Client: The target is a histone acetyltransferase Rv0428c-like SH3 domain-containing protein: MNLPEPGHRVVVRYMLPTGQATDALGELLSADAETVTVDGKRGVERIPRSAIIAAKEVPPPPAPRPRRHPSSPA

My starting antibody Fv is: VH: QVQLQQSGAEVKKPGESLKISCKGSGYTFSSKPIGWVRQMPGKGLEWMGIIFPKNSVTRYSPSFQGQVTISADKSISTAYMQWSSLKASDTAMYYCARASSPPLTGPSQRGGYFLDIWGQGTMVTVSS VL: DIQMTQSPSTLSASVGDRVTITCRASQSIGSALAWYQQKPGKAPKLLIYQASTLQSGVPSRFSGSESGTEFTLTISSLQPDDFATYYCQQYLKLPYTFGQGTKLEIK

This is the structural model for those sequences.
């Protein structure tokens, strides 16, 4: 699993109880042997490593820019 | 027996620096975050910030960002709070506390850390 | 920031009374709420986390409940040892804000 150093921004994809995947996007607060903790827009989220499908570092959020496409990140 | 022992009371003048300490024992210090809470005389509890000693990641309340520095030295199981230039308005009791989280009940759980073990507090008095 | 509003600010009650203290969050926090007790001159003590789970060693007369963004701490039969100030705290979203406190006076 390719976690960046804590303090960096990450996306962590994990499995929900419904069988669908979802993402936690935010700053990596900690990553221990059993749990990964992400500080995201909707709050802090604690994810067991056993539920993680994939994880990667992401760039800092883009600065506000003139419209480029209607799908601009929120 | 889990304990957090804080450094002793301080009497300071405005403009002086200060570093207070919080030493953990009876558990693996680096395995849990340390939170800091201010209580001004006769007032309620204010959350100041949190540090993860294992990786030194810190998060501050916006009210305290840039006002204090939270740090830790995991090799001696100690967290610190420091001021570069004290103000009279910094007069307060300062608590450190061990942060903990509920057991996971599913593939993830929203919510971070509550404060399960508290130090005895360090009274800081800054007289102008 | 998520604001936590406690009521009442002060509560007077007699030994044996059922006492209720309320805390309201300014937005949804799920069950990420803790209750603390603080006696004069002492550090706070954790009573309840996850809205309704008692911390080890806390007497069973303490209980917590939630409905939407409203959280309640109940003491089913007030004891003299329960004279204290009580604080709620949300821990869903940083910063982990406290309520302003409820002072429980016995007599």
């Amino acid at each position: 699993m390719n976690l960046p150093e804590p303090g960096h921004r990450v996306v962590v994809r994990y499995m929900l109880p419904t069988g669908q995947a979802t993402d936690a996007l935010g700053e990596l607060l900690s990553a221990d042997a059993e749990t990964v903790t992400v500080d995201g827009k909707r709050g802090v989220e604690r994810i067991p490593r056993s539920a993680i499908i994939a994880a990667k570092e992401v760039p800092p959020p883009p600065a506000p820019r003139p419209r480029r496409h209607p799908s601009s990140p929120a | 027996q889990v304990q957090l022992q804080q450094s002793g009371a301080e009497v300071k003048k405005p403009g002086e620096s200060l570093k207070i300490s919080c030493k953990g024992s009876g558990y693996t210090f680096s395995s849990k975050p340390i939170g800091w809470v201010r209580q001004m005389p006769g007032k309620g509890l204010e959350w100041m910030g949190i540090i993860f000693p294992k990786n030194s990641v810190t998060r501050y309340s916006p009210s305290f960002q840039g006002q204090v520095t939270i740090s830790a030295d995991k090799s001696i199981s100690t967290a610190y709070m420091q001021w570069s230039s004290l103000k009279a308005s910094d007069t307060a009791m300062y608590y450190c506390a061990r942060a903990s989280s509920p057991p996971l009940t599913g593939p993830s759980q929203r919510g971070g850390y509550f404060l399960d073990i508290w130090g005895q507090g360090t009274m800081v008095t800054v007289s102008s | 920031d998520i604001q936590m509003t406690q009521s009442p600010s002060t509560l007077s009650a007699s030994v044996g009374d059922r006492v209720t203290i309320t805390c309201r969050a300014s937005q949804s926090i799920g069950s990420a709420l803790a209750w603390y007790q603080q006696k004069p001159g002492k550090a706070p003590k954790l009573l309840i986390y996850q809205a309704s789970t008692l911390q080890s060693g806390v007497p069973s007369r303490f209980s917590g409940s939630e409905s939407g963004t409203e959280f309640t701490l109940t003491i089913s039969s007030l004891q003299p040892d329960d004279f204290a100030t009580y604080y709620c705290q949300q821990y869903l979203k940083l910063p982990y804000t406290f309520g302003q406190g409820t002072k429980l006076e016995i007599k």

Where do they meet?

Consultant: Numbering is sequential along each chain; antibody residues are marked VH or VL, and unmarked ones are the target's. CDR-H3 pairs with the backbone of the V44–R46 strand, CDR-L3 meets K41–V44, and CDR-H2 covers P6, E27 and L29. All structures and outcomes here come from computational prediction, with nothing measured in a lab.

Client: VH F52 rests against L29 and S30, VH P103 grazes R46, and VL L92 pairs with V44's backbone. Is combining VH F52I, VH P103F and VL L92Y an improvement?

Consultant: No, it's a predicted step backward. No reliable pose emerges, so the cause is unclear.

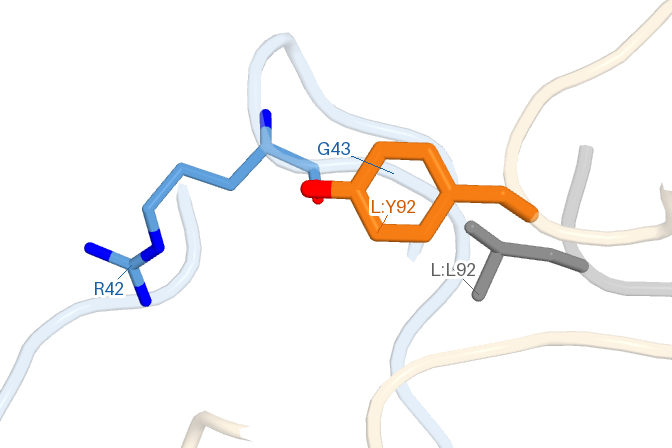
VL L92Y near R42 and G43, with the old side chain gray, the new orange and target residues blue. Here and below, any dashes link polar atoms that lie close in one sampled model; some don't hold up in repeat predictions, and the text doesn't count them.

Client: VH G111 hydrogen-bonds with V44, backbone to backbone. Would you keep VH G111W or drop it?

Consultant: Drop it; predicted binding suffers. Its placement is uncertain, but tryptophan may crowd the paired backbones.

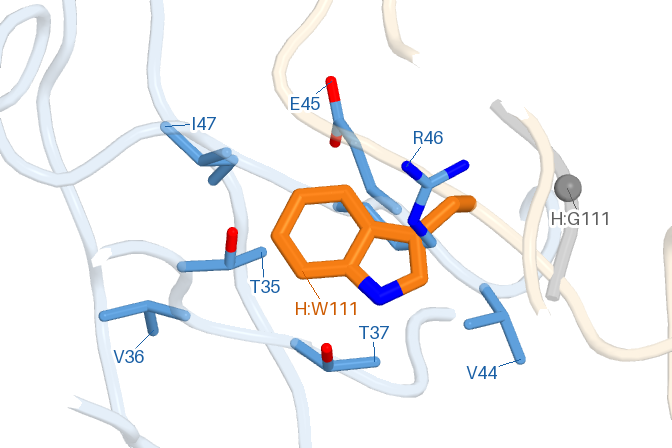
VH G111W overlaid on the earlier pose, near T37, V44 and R46.

Client: VH V57 touches P6 and L29. Is binding stronger or weaker with VH V57Y?

Consultant: Stronger, as modelled, making this the best design so far. Tyrosine keeps those contacts, reaches G7 and hydrogen-bonds to E27. Its broad ring and polar tip probably suit this hydrophobic patch with an acidic rim, outweighing a lost hydrogen bond from VH N55 to L29.

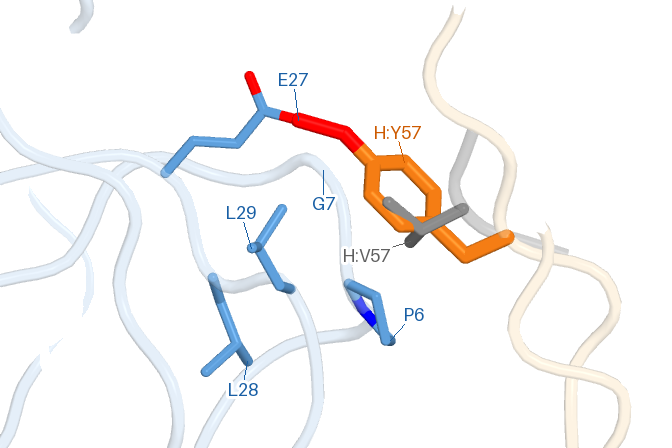
VH V57Y beside P6, G7, E27 and L29.

Client: VH R110 hydrogen-bonds to R42's backbone, and VL L92 now touches G43. How would you label VH R110K and VL L92F with the reversion VH Y57V?

Consultant: Detrimental, by prediction. VL F92 adds contact with R42 and VH K110 with E45, but valine gives up G7 and E27. Since tyrosine helps on its own, the reversion probably contributes.

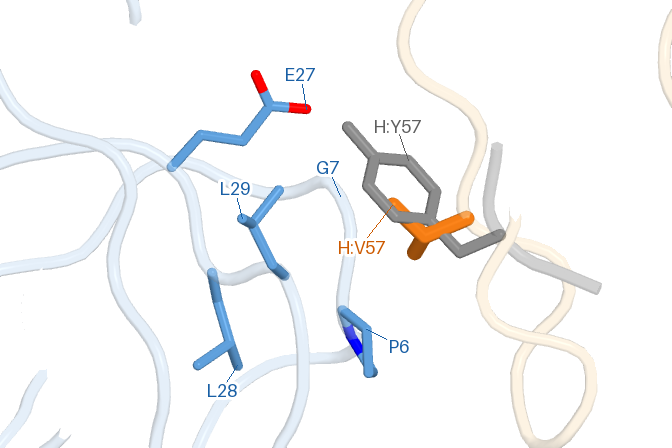
VH Y57V beside P6, G7, E27 and L29.

Client: VH R59 forms salt bridges with E27 and D39; VH P102's backbone bonds to R46, which VH P103 grazes. Would VH R59S, VH P102V and VH P103T together lose grip?

Consultant: Yes, the predicted grip loosens greatly, leaving no dependable pose. Removing the charge pairing and the loop-stiffening prolines could both matter.

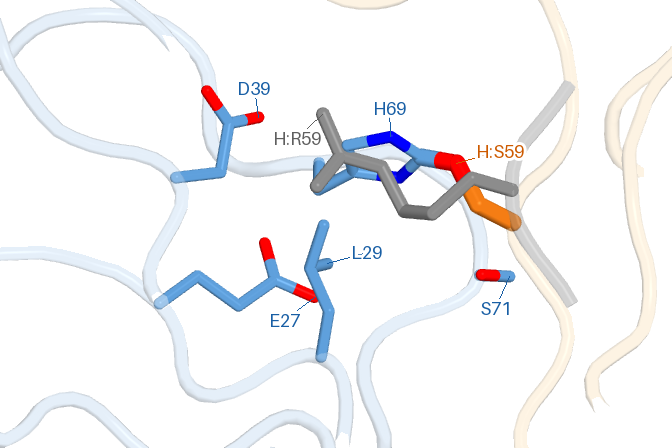
VH R59S near E27, L29 and D39.

Client: VH S101 hydrogen-bonds to R46, VH Y57 to E27, and VH G111 to V44. Does combining VH Y57M, VH S101Q and VH G111Q improve on the best design so far?

Consultant: No, it's a large predicted step backward. Without a trustworthy pose, crowding along the strand is only a guess.

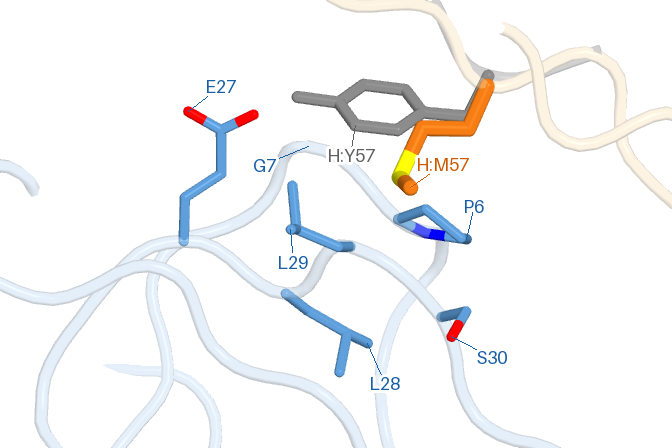
VH Y57M overlaid on the earlier pose, near P6, E27 and L29.

Client: VL K93 bonds to K41's backbone. Keep or drop VL K93N with VH Y57T and VH S101T, which alter partners of E27 and R46?

Consultant: Drop it; computed binding suffers. The pose is unresolved, though each substitution could disturb a hydrogen bond.

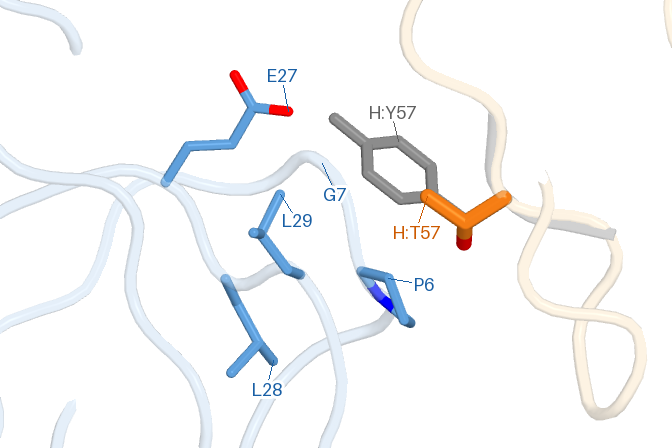
VH Y57T overlaid on the earlier pose, near P6, E27 and L29.

Client: VH G112 brushes V44 and R46, VH S101 meets R46, and VL L92 touches G43. Stronger or weaker with VH S101L, VH G112D and VL L92F?

Consultant: Much weaker in the prediction, with no settled pose. Larger side chains may fit poorly beside R46.

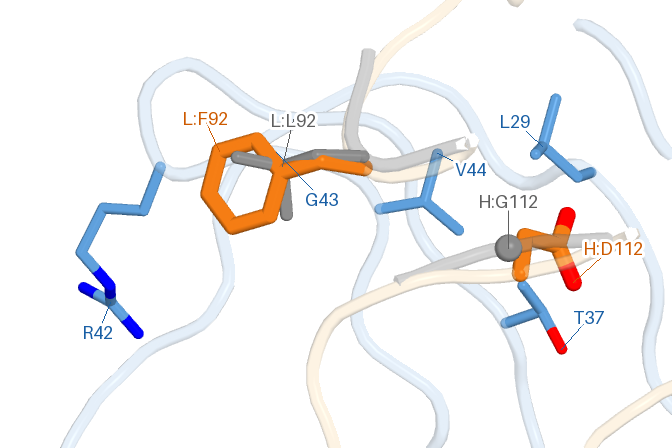
VL L92F and VH G112D near R42, G43 and V44.

Client: VH S56 has no steady contact, VH R110 lies against the similarly charged R42, and VL Y96 touches V44. What label fits VH S56G, VH R110K and VL Y96F together?

Consultant: Beneficial, with a large predicted gain, so all three carry forward. VH K110 only skims R42, VL F96 retains V44, and VH G56 still has no steady partner. VH P107 gains Y14, while VH S108 hydrogen-bonds to E45. Reduced repulsion may let CDR-H3 settle, but no substitution earns sole credit, and VH R110K also appears in an earlier losing design.

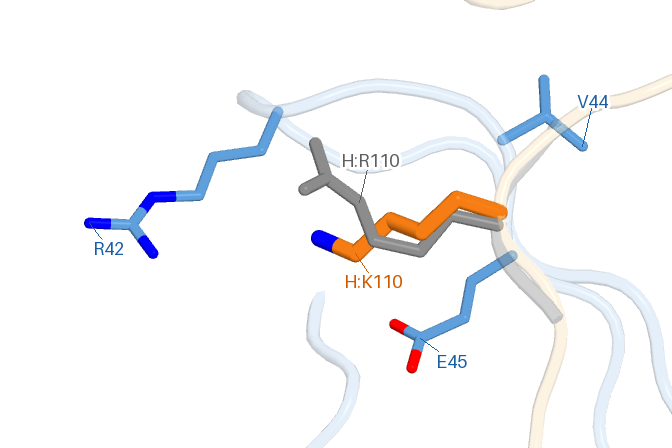
VH R110K near R42, V44 and E45.

Client: VH P107 rests on Y14, L16 and P17, VH G106 grazes P48, and VH Y57 covers L29. Would VH Y57T, VH G106R and VH P107V lose grip?

Consultant: Yes, the modelled grip loosens sharply, and the pose changes. VH R106 meets V58 and P59, VH V107 brushes D23, and VH T57 lacks steady contact. Losing anchors in both loops may explain the move.

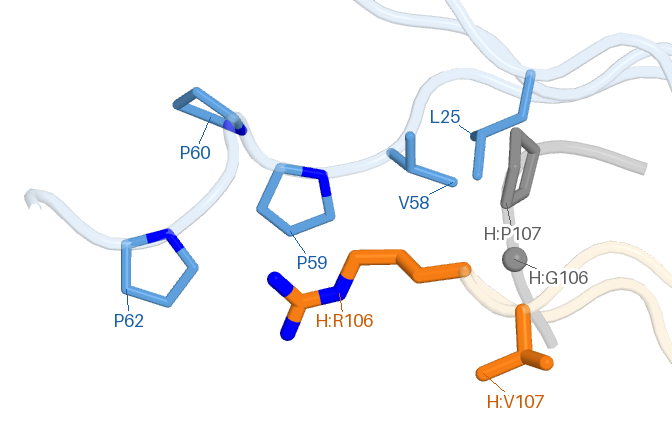
VH P107V and VH G106R near V58 and P59, with the old binder overlaid on the new pose.

Client: Is VH S101A alone, removing the hydroxyl that bonds to R46, an improvement?

Consultant: No, it's predicted to be on par, so serine stays. Alanine still touches R46, and VH Y113 gains a hydrogen bond to T37. The serine's bond seems dispensable.

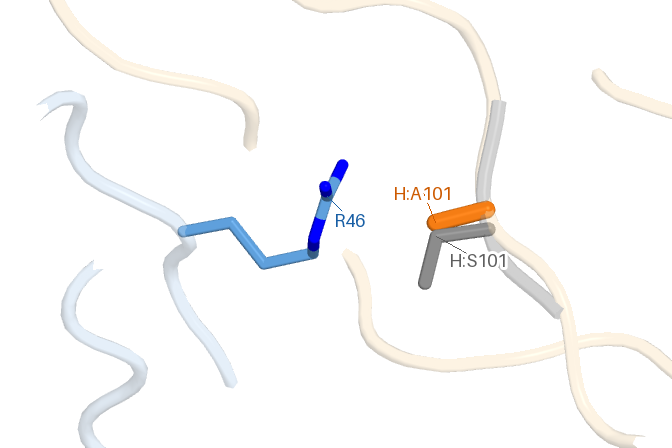
VH S101A beside R46.

Client: Keep or drop VH Y57F, VH G111Y and VL K93R, at positions bonding to E27, V44 and K41 respectively?

Consultant: Drop them; expected binding suffers badly, and no pose is convincing. Replacing the glycine is my main suspect, given the tryptophan result, but this design doesn't isolate it.

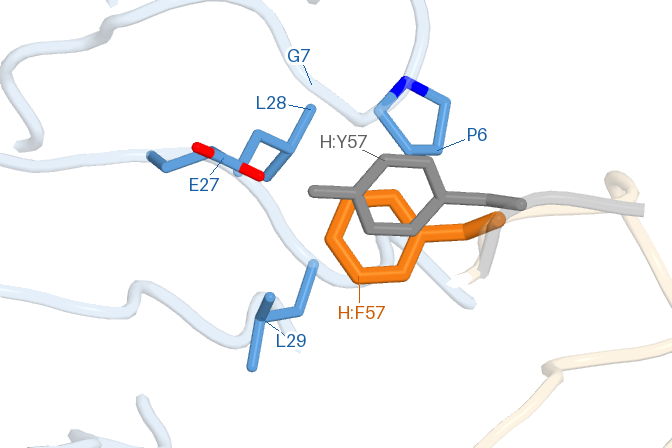
VH Y57F overlaid on the earlier pose, near P6, E27 and L29.

Client: VH L104 lies against R46 and P48. Stronger or weaker with VH L104V plus VH Y57A and VH S101L, again altering partners of E27 and R46?

Consultant: Far weaker, as computed. The geometry is uncertain, but shortening the tyrosine and leucine plausibly sacrifices packing.

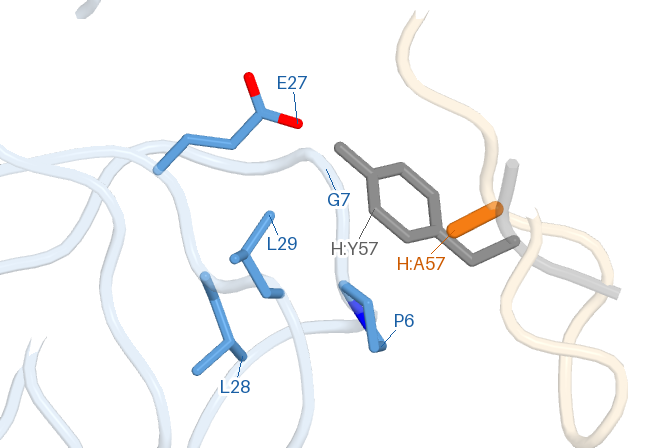
VH Y57A near P6, E27 and L29.

Client: VL L94 touches L29 and D39, VL K93 contacts K41–G43, and VH G112 skims V44. Your label for VH G112V, VL K93Q and VL L94K?

Consultant: Detrimental, heavily so in the prediction. VH V112 presses against V44, and VL Q93 loses the K41 bond. VL K94 forms salt bridges with E27 and D39, while VH R59 loses its bridge to D39. The lysine may compete for acids that already have a partner.

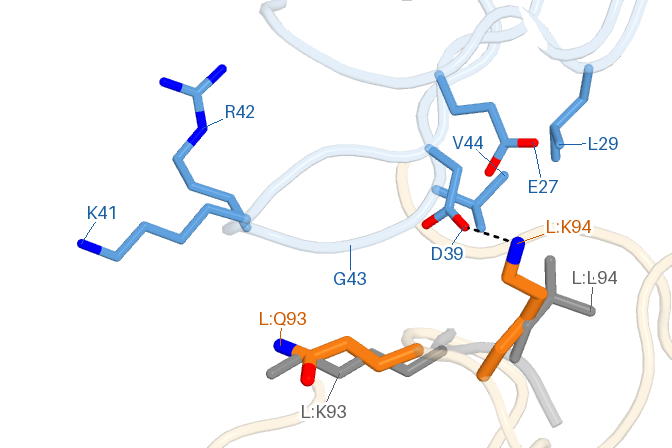
VL K93Q and VL L94K near E27, D39, K41 and G43.

Client: Would VH S101A, VH G112I and VL L92F, at positions touching R46, V44 and G43, lose grip?

Consultant: Yes, the expected grip loosens greatly. VH A101 only grazes R46, yet VH I112 packs against V44 and R46, and VL F92 reaches R42, so contacts don't readily explain it. With alanine neutral alone, suspicion falls on the other substitutions.

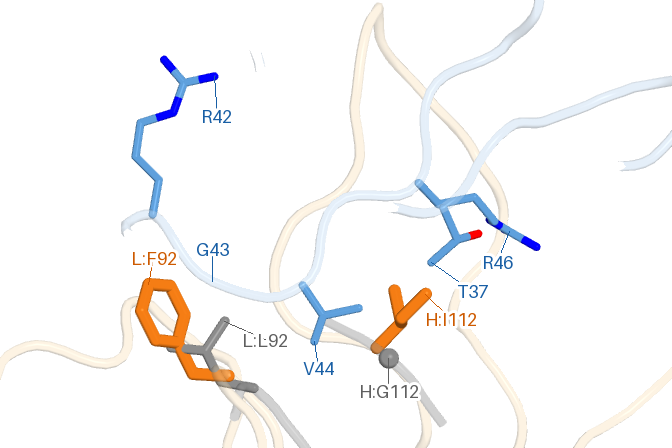
VL L92F and VH G112I near R42, V44 and R46.

Client: Is VH G111H alone, at the glycine paired with V44, an improvement?

Consultant: No, it's a large predicted step backward. The backbone bond survives, but VH P107 loses Y14 and VH S108 loses E45. As with tryptophan, a side chain here probably disturbs a loop shape that glycine allows.

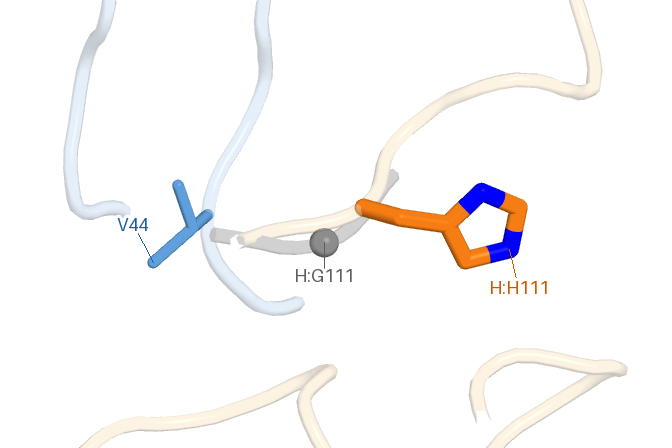
VH G111H beside V44.

Client: Which design is best overall?

Consultant: The one carrying VH S56G, VH V57Y, VH R110K and VL Y96F. It is predicted to bind far better than the start, with a confidently modelled interface: VH: QVQLQQSGAEVKKPGESLKISCKGSGYTFSSKPIGWVRQMPGKGLEWMGIIFPKNGYTRYSPSFQGQVTISADKSISTAYMQWSSLKASDTAMYYCARASSPPLTGPSQKGGYFLDIWGQGTMVTVSS VL: DIQMTQSPSTLSASVGDRVTITCRASQSIGSALAWYQQKPGKAPKLLIYQASTLQSGVPSRFSGSESGTEFTLTISSLQPDDFATYYCQQYLKLPFTFGQGTKLEIK

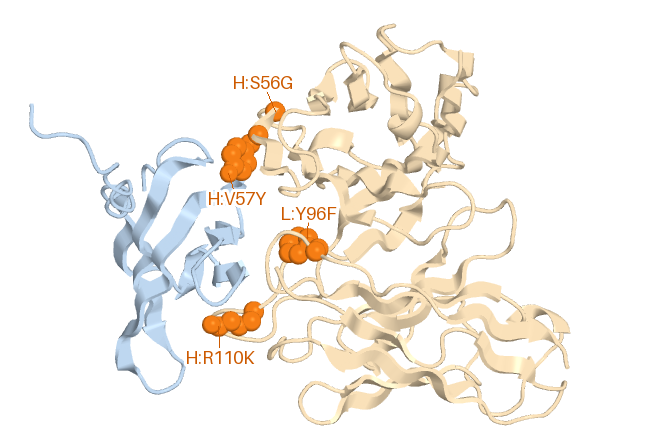
The final complex, with the target pale blue, the binder pale orange and side chains changed from the start as orange spheres.

Client: What does this target want from a binder?

Consultant: The predictions favor backbone pairing with V44 and R46, through VH Q109, VH G111 and VL L92. They favor tyrosine at VH 57, spanning P6, L29 and E27, and the positive VH R59 facing E27 and D39. Hydrophobic VH F52, VH L104 and VH P107 and hydrogen-bonding VH S108 and VL K93 support the interface, though none is tested alone. Small serine or alanine suits VH 101, while VH G56, VH K110 and VL F96 help as a set.

They argue most clearly against bulk at VH 111. On evidence from combined substitutions only, also avoid enlarging VH G112, replacing CDR-H3's prolines, or adding a positive charge at VL 94.